Redesigning a minibinder against a Uma2 family endonuclease

The target is a Uma2 family endonuclease from Bacteroidota.

Target sequence: MAATELLEKLVTYAEYKVMDVDDTYFYELLDGELVQKSAPSPNHQRVLRELFLLVHAHVQEKKAGEVFFAPVDVFLNEYNAPQPDLVFVSKARESLITNDGIMGAPDLVVEIISSSSLRRGRFDKMRIFKRFALPEVWLIDPANRSVEVYTLVETEYDLFAFAAETGEVTSKALPELKVNVMGLFG

Starting binder sequence: DETREELEEFAEKLKTDFGLPDSAFTITDKDRLRIIFDFDGEDYYDVYPANQHAENTVKRLLEQ

Modelled complex:
Amino acid sequence: MAATELLEKLVTYAEYKVMDVDDTYFYELLDGELVQKSAPSPNHQRVLRELFLLVHAHVQEKKAGEVFFAPVDVFLNEYNAPQPDLVFVSKARESLITNDGIMGAPDLVVEIISSSSLRRGRFDKMRIFKRFALPEVWLIDPANRSVEVYTLVETEYDLFAFAAETGEVTSKALPELKVNVMGLFG
Amino acid sequence: DETREELEEFAEKLKTDFGLPDSAFTITDKDRLRIIFDFDGEDYYDVYPANQHAENTVKRLLEQ
């Protein structure tokens, strides 16, 4: 192992928080690596807005919990604090909600993929989510106009629902929620 | 059944189109085509049903 490799240190959540004093950027902490978040495109924001409006209305009507959208830290351990695009926390897990962020595994997270984050979203973050037993993850790909819903079955994510262009997906965590894919992408 | 057969045909198309080995493909017990990209099987993409959007996703993943 080269000496320079020994000098590359993992960043902890505590260290990250003091680095934010004058920062104009947002970051995710992924396996000790501080990953800078790009400003989302208007198209990314449209998809998130439409999804948030649907999920929030549903969750409020059913009194099922609470929904958040980025930026929000989901603290999993000292080396992992992702910022999913959307986070649902059920009533059963409501103690995770603090002023500092979501302190543990929420019931559902949504990742909206950009061209620059394809492998990060589909692989790096999915491995982290699986390791910390997040029950349900949505991968939304605006370039492909697709929605994939993965649910954790024992130790692996299985594809629970899929639609692209048209059609609907459902959620295991919110079984009466129906999301029309065309409505998300316009 | 017919769904599983369609996924197997789709897998053969992807192998041919992208030069992928047989070992990168499996069909899960939930009848999903799982395409494995690395990390001892941890980096994968599940497909159901066979569709053009899955082809686009595979292409983009390989271009990274």

All structures and effects on binding described here are computed predictions, and none has been measured.

In the first trial, F37Y+F39Y+Y45N+N51I is predicted to reduce affinity sharply compared with the starting design. In that design, the binder's Phe37 rests on the target's Phe123, its Phe39 on Arg127, its Tyr45 on Arg122 and Glu148, and its Asn51 on Phe162. The variant cannot be placed reliably on the target, so its contacts are unknown. Losing the ring at position 45 may remove useful packing, and the new tyrosine hydroxyls may be costly to bury, but these effects cannot be separated. The starting design remains the current lead.

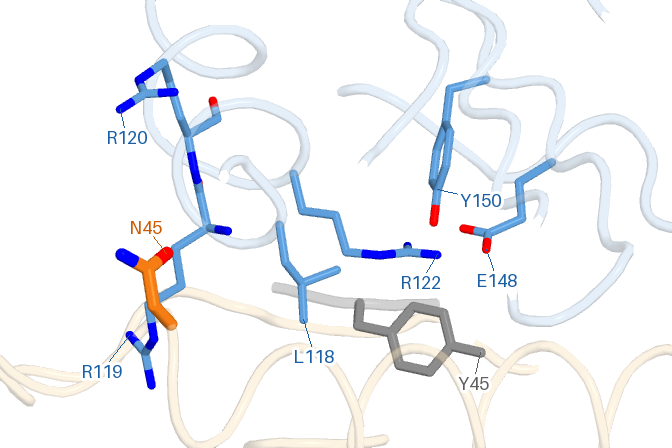
Y45N, overlaid on the earlier design's pose near target Arg122, Glu148 and Tyr150, with the old side chain in gray, the new one in orange and target residues in blue. The close-ups each come from a single predicted structure, whose polar contacts are dashed; the discussion ignores those that don't recur across predictions.

Predicted binding by the F37Y+Y45R+Q64M variant trails far behind that of the current lead, and no dependable binding mode emerges. Arginine at binder position 45 would bring a positive charge near the target's Arg122, although Glu148 could offset it. The binder's Gln64 hydrogen-bonds to the backbone of target Ser115, a role that a methionine side chain would fill poorly. Either replacement could contribute, as could the tyrosine at 37.

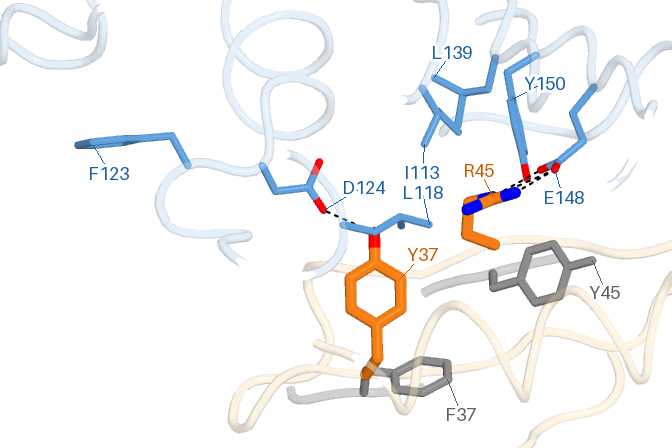
Y45R and F37Y, shown with target Phe123, Asp124, Glu148 and Tyr150.

Next comes F39I+D46K+H53F: a much worse binder, by prediction. The binder's Asp46 lies against target Tyr150 and Leu159, close to the negatively charged Asp158, so lysine looks attractive on charge alone. However, the trial also alters the binder rings that meet target Arg127 (position 39) and Asn144 and Ala164 (position 53). The modelled complex is too uncertain to show which change matters, and all three are dropped.

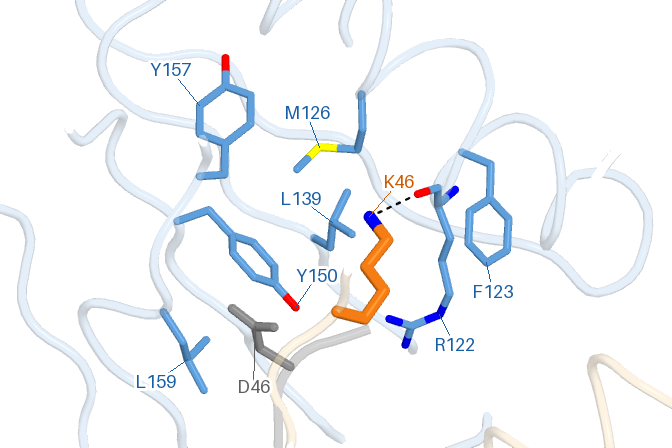
D46K, shown with target Tyr150, Tyr157 and Leu159.

The sequence containing D46I+H53E+N56T is expected to bind the target far more loosely. In the current lead, both Asn56 and the backbone of His53 hydrogen-bond to the target's Asn144, whereas the variant finds no well-defined position. Threonine may be too short to stand in for Asn56, and glutamate puts a charge where a ring lay against target Ala164. The part played by isoleucine at 46 is unknown, and the current lead is unchanged.

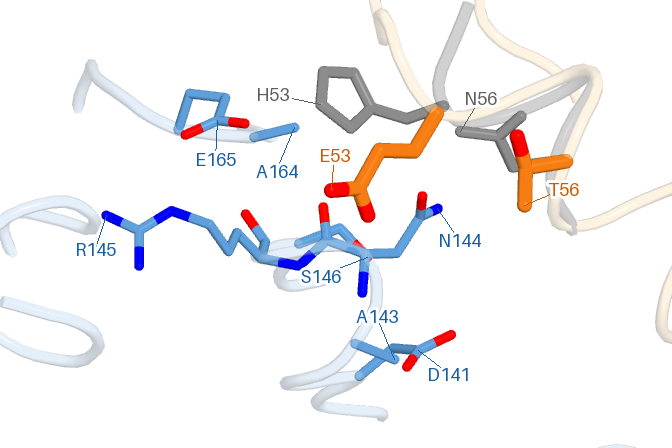
H53E and N56T, overlaid on the earlier design's pose near target Asp141, Asn144 and Ala164.

L61I, compared with the current lead, is predicted to enhance affinity for the target. This residue in the binder's second helix sits among target Leu118, Arg122 and Phe123, with a backbone hydrogen bond to Arg119, and isoleucine keeps all of those contacts. Elsewhere, binder Asp46 gains a hydrogen bond to the backbone of target Leu159. The local contacts do not explain the gain, though isoleucine's different branching may seat the helix better on this largely nonpolar patch. L61I is carried forward.

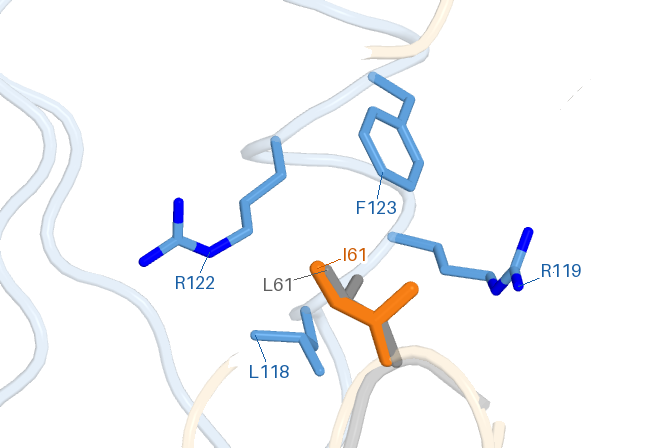
L61I, shown with target Leu118, Arg119, Arg122 and Phe123.

Modelled binding by the L14I+H53F+T57V+R60E variant surpasses that of the current lead. Along the binder's second helix, Phe53 lies against target Asn144 and Ala164 as histidine did, but without the backbone hydrogen bond. Val57 gives up threonine's hydrogen bond to target Asn144 and leans on Arg122. Glu60 touches target Leu118, but replaces a salt bridge to Asp141 with a pairing of like charges. Position 14, in the first helix, has no lasting target contact before or after.

Further away, binder Tyr48 picks up target Leu159 and the backbone of binder Glu42 bonds to target Arg127, while the binder's Arg32 and Arg34 lose hydrogen bonds to the target's backbone. Better nonpolar packing plausibly outweighs the lost polar interactions, though no single replacement can take the credit. All four are carried forward.

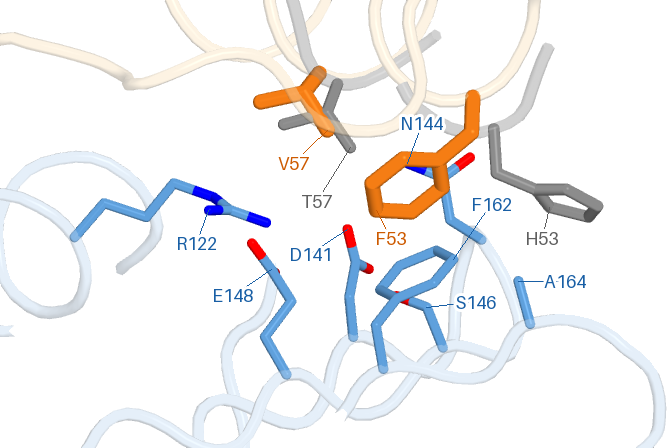
H53F and T57V, shown with target Arg122, Asn144, Phe162 and Ala164.

F53H+E60W+L62V gives a far worse predicted binder. The binder's Trp60 spreads across target Ser114, Ser115, Leu118, Asp141 and Ala143, and removes the charge repulsion. Binder His53 keeps target Asn144 and exchanges Ala164 for Phe162. Meanwhile, binder position 62 loses its faint contact with target Arg119, and binder Tyr48 leaves Phe162. The return to a more polar ring at 53 may be costly, or tryptophan may fit awkwardly. Evidently, touching more of the target does not guarantee a better prediction.

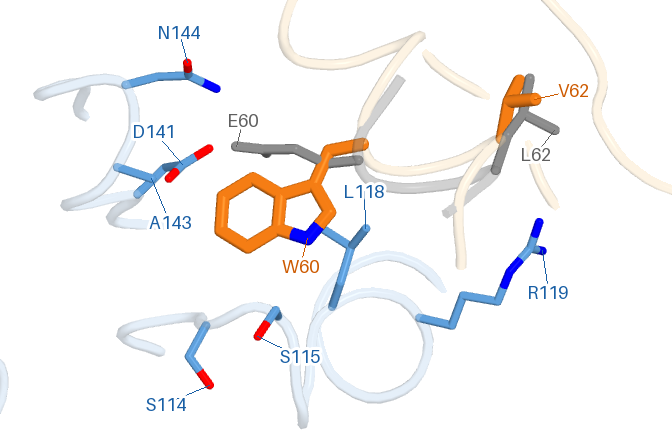
E60W and L62V, shown with target Ser115, Leu118, Arg119 and Asp141.

The sequence containing K30N+R32I+P49L is computed to bind much more loosely. The binder's Lys30 and Arg32 only graze target Asp158 and Leu159, respectively, and its Pro49 rests on Phe162. None of the new residues keeps a steady hold on the target. These modest losses do not readily explain so large a drop, although removing two positive charges near an acidic target strand may contribute. The variant is set aside.

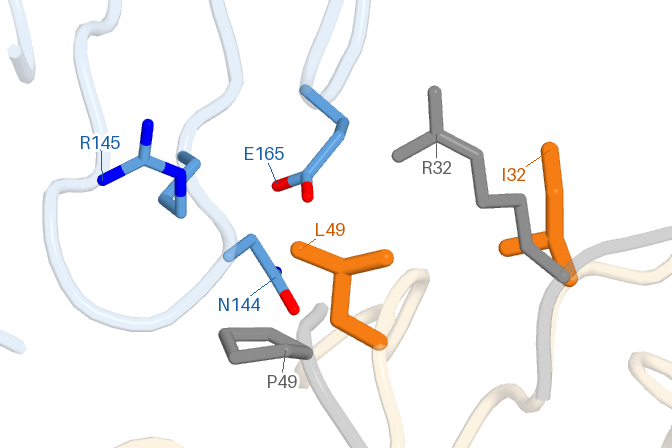
P49L and R32I, with the old binder overlaid on the new pose and target Asn144, Arg145 and Glu165 drawn.

D43W+F53Y+N56L is predicted to reduce affinity greatly relative to the current lead. The binder's loop residue Asp43 touches target Phe123 and forms a salt bridge with Arg127, which tryptophan cannot do. Leucine likewise lacks the amide of binder Asn56, a hydrogen-bond partner of target Asn144, and tyrosine adds a hydroxyl to the packed ring at 53. Lost polar pairings are a reasonable explanation, but the variant's placement is too doubtful to confirm it.

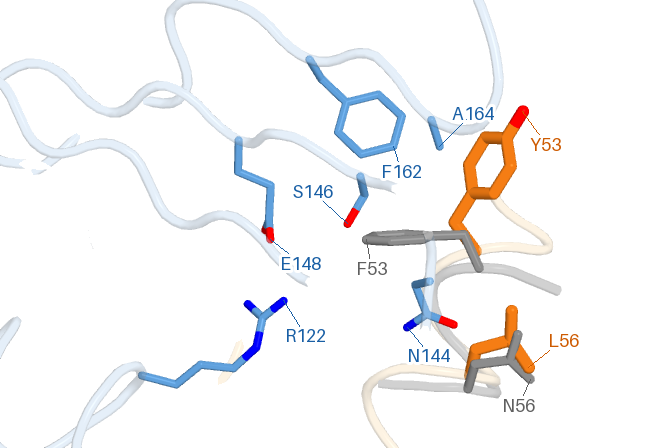
F53Y and N56L, overlaid on the earlier design's pose near target Asn144, Phe162 and Ala164.

Expected binding by the F37L+D43Y+Y45F+E60L variant falls far short of the current lead's, again without a convincing complex. Binder Phe37 and Asp43 both contact target Phe123, so this trial removes an aromatic partner and the Arg127 salt bridge from the same patch. That may outweigh any relief from taking binder Glu60 away from target Asp141. Binder Tyr45 only brushes target Arg122 and Glu148, and the effect of removing its hydroxyl cannot be read here.

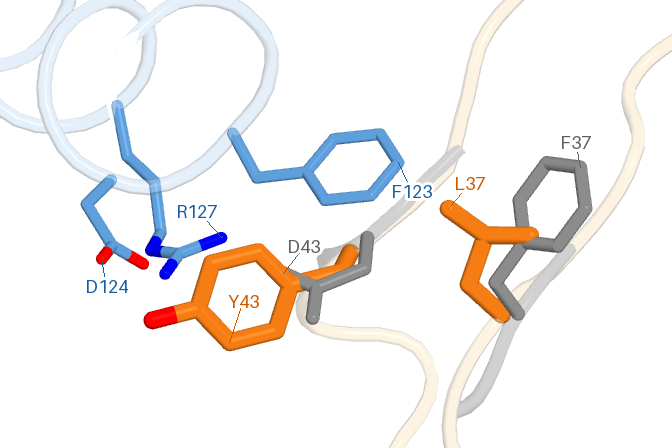
D43Y and F37L, overlaid on the earlier design's pose near target Phe123, Asp124 and Arg127.

Then comes Y45F+P49A+E55Y: a better binder, as modelled. Phe45, on the binder's third strand, lightly touches target Arg122, Glu148 and now Tyr150. Binder Ala49 gives up proline's contact with target Phe162, and position 55 has no steady contact in either form. The gains lie mostly with neighbors: binder Tyr48 leaves target Phe162 and hydrogen-bonds to Asp158 and the backbone of Leu159, and binder Phe53 reaches target Glu148, although binder Glu60 slips off target Leu118.

Removing proline may free the loop to reposition Tyr48, but the trial does not isolate that effect. It does show that Y45F and the loss of Pro49, each seen earlier in a poorer variant, can be accommodated. All three replacements join the current lead.

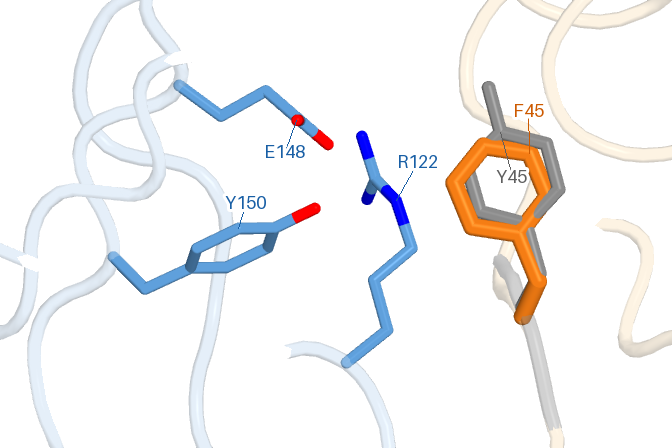
Y45F, shown with target Arg122, Glu148 and Tyr150.

The sequence containing E42D+F53Y+A54K is predicted to bind more loosely. Binder Asp42 preserves the contacts with target Arg127, and binder Lys54 reaches target Phe162. Tyr53 stays on target Asn144, adding a backbone hydrogen bond, but trades Ser146, Glu148 and Phe162 for Ala164 and Glu165. Binder Glu60 loses its hydrogen bond to Asn144 while regaining Leu118. The added hydroxyl may push the ring out of a site that suits phenylalanine. The current lead stands.

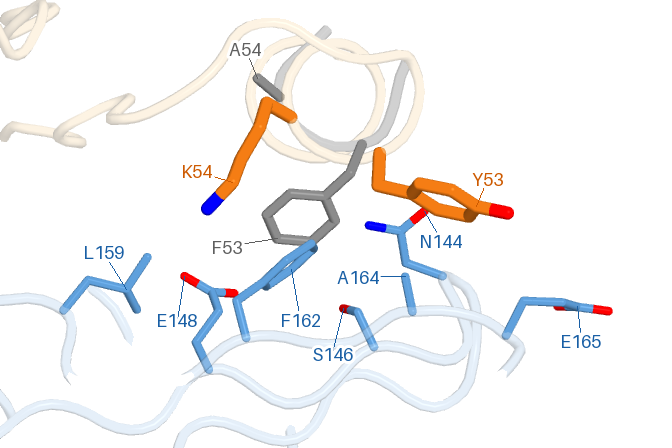
F53Y and A54K, shown with target Asn144, Phe162, Ala164 and Glu165.

F37I+Y48V+F53Q, compared with the current lead, is predicted to weaken affinity severely. It removes three binder rings, which rest on target Phe123, Leu159 and the surface around Phe162, respectively. Valine also cannot reproduce the hydrogen bonds of a tyrosine side chain. The variant has no trustworthy placement, plausibly because several anchors go at once.

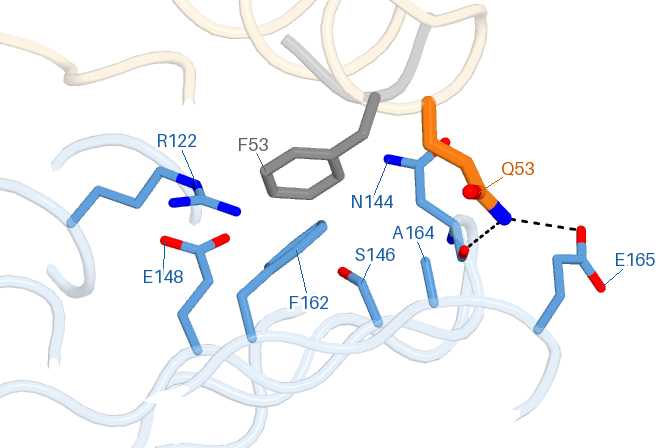
F53Q, shown with target Asn144, Ser146, Glu148 and Phe162.

Computed binding by the D43M+F45I+F53S+Q64L variant lags far behind that of the current lead. Methionine cannot keep the salt bridge to target Arg127, serine is too small to cover the surface under binder Phe53, and leucine has no polar side chain to offer target Ser115. The ring at binder position 45 disappears too. With the complex unresolved, any of these losses could be responsible.

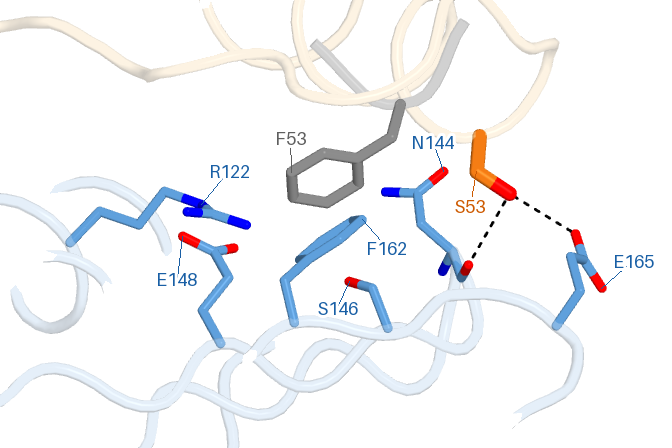
F53S, shown with target Asn144, Ser146, Glu148 and Phe162.

K30I+F37Y+F45V yields a much poorer predicted binder, with no settled position on the target. Binder Lys30 has no steady contact in the current lead, which directs suspicion toward the hydroxyl added beside target Phe123 and the ring removed near Arg122 and Tyr150. Every trial with F37Y also removes the ring at 45, so the two explanations remain entangled. None of these replacements is kept.

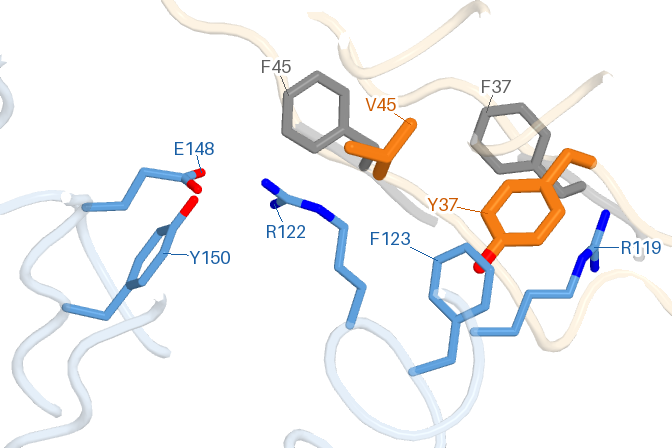
F45V and F37Y, overlaid on the earlier design's pose near target Arg122, Phe123 and Tyr150.

The best design overall carries L14I+Y45F+P49A+H53F+E55Y+T57V+R60E+L61I. Its interface is modelled with confidence, and it is predicted to bind far better than the starting design.

Final binder sequence: DETREELEEFAEKIKTDFGLPDSAFTITDKDRLRIIFDFDGEDYFDVYAANQFAYNVVKEILEQ

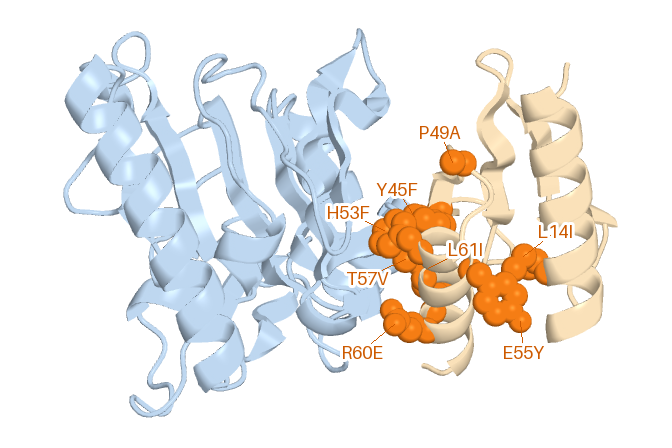
The whole final complex, with the target in pale blue, the binder in pale orange and side chains that differ from the start as orange spheres.

For this target, the predictions favor nonpolar packing on the helical patch formed by Leu118, Arg122 and Phe123, supplied by the binder's Phe37, Val57 and Ile61. Only the isoleucine is supported by a replacement made alone, so the other preferences are inferred from combinations. The target surface of Asn144, Ser146, Glu148 and Phe162 appears to suit phenylalanine at binder position 53, and position 45 seems to need an aromatic ring despite its light contacts.

Around that packing, the predictions favor specific polar partners. The binder's Asp43 and the backbone of its Glu42 engage target Arg127, its Tyr44 bonds to Lys130 and Glu156, and its Tyr48 bonds to Asp158 and the Leu159 backbone. Its Asn56 and Glu60 meet target Asn144, and its Gln64 meets the Ser115 backbone.

The predictions argue against replacing the binder's Phe37, removing the rings at 45 and 48, putting a smaller or more polar residue in place of Phe53, or making positions 43, 56, 60 and 64 hydrophobic. Nearby like charges appear tolerable at 43 and 60, so relieving them is no reason to give up the polar bonds those residues make.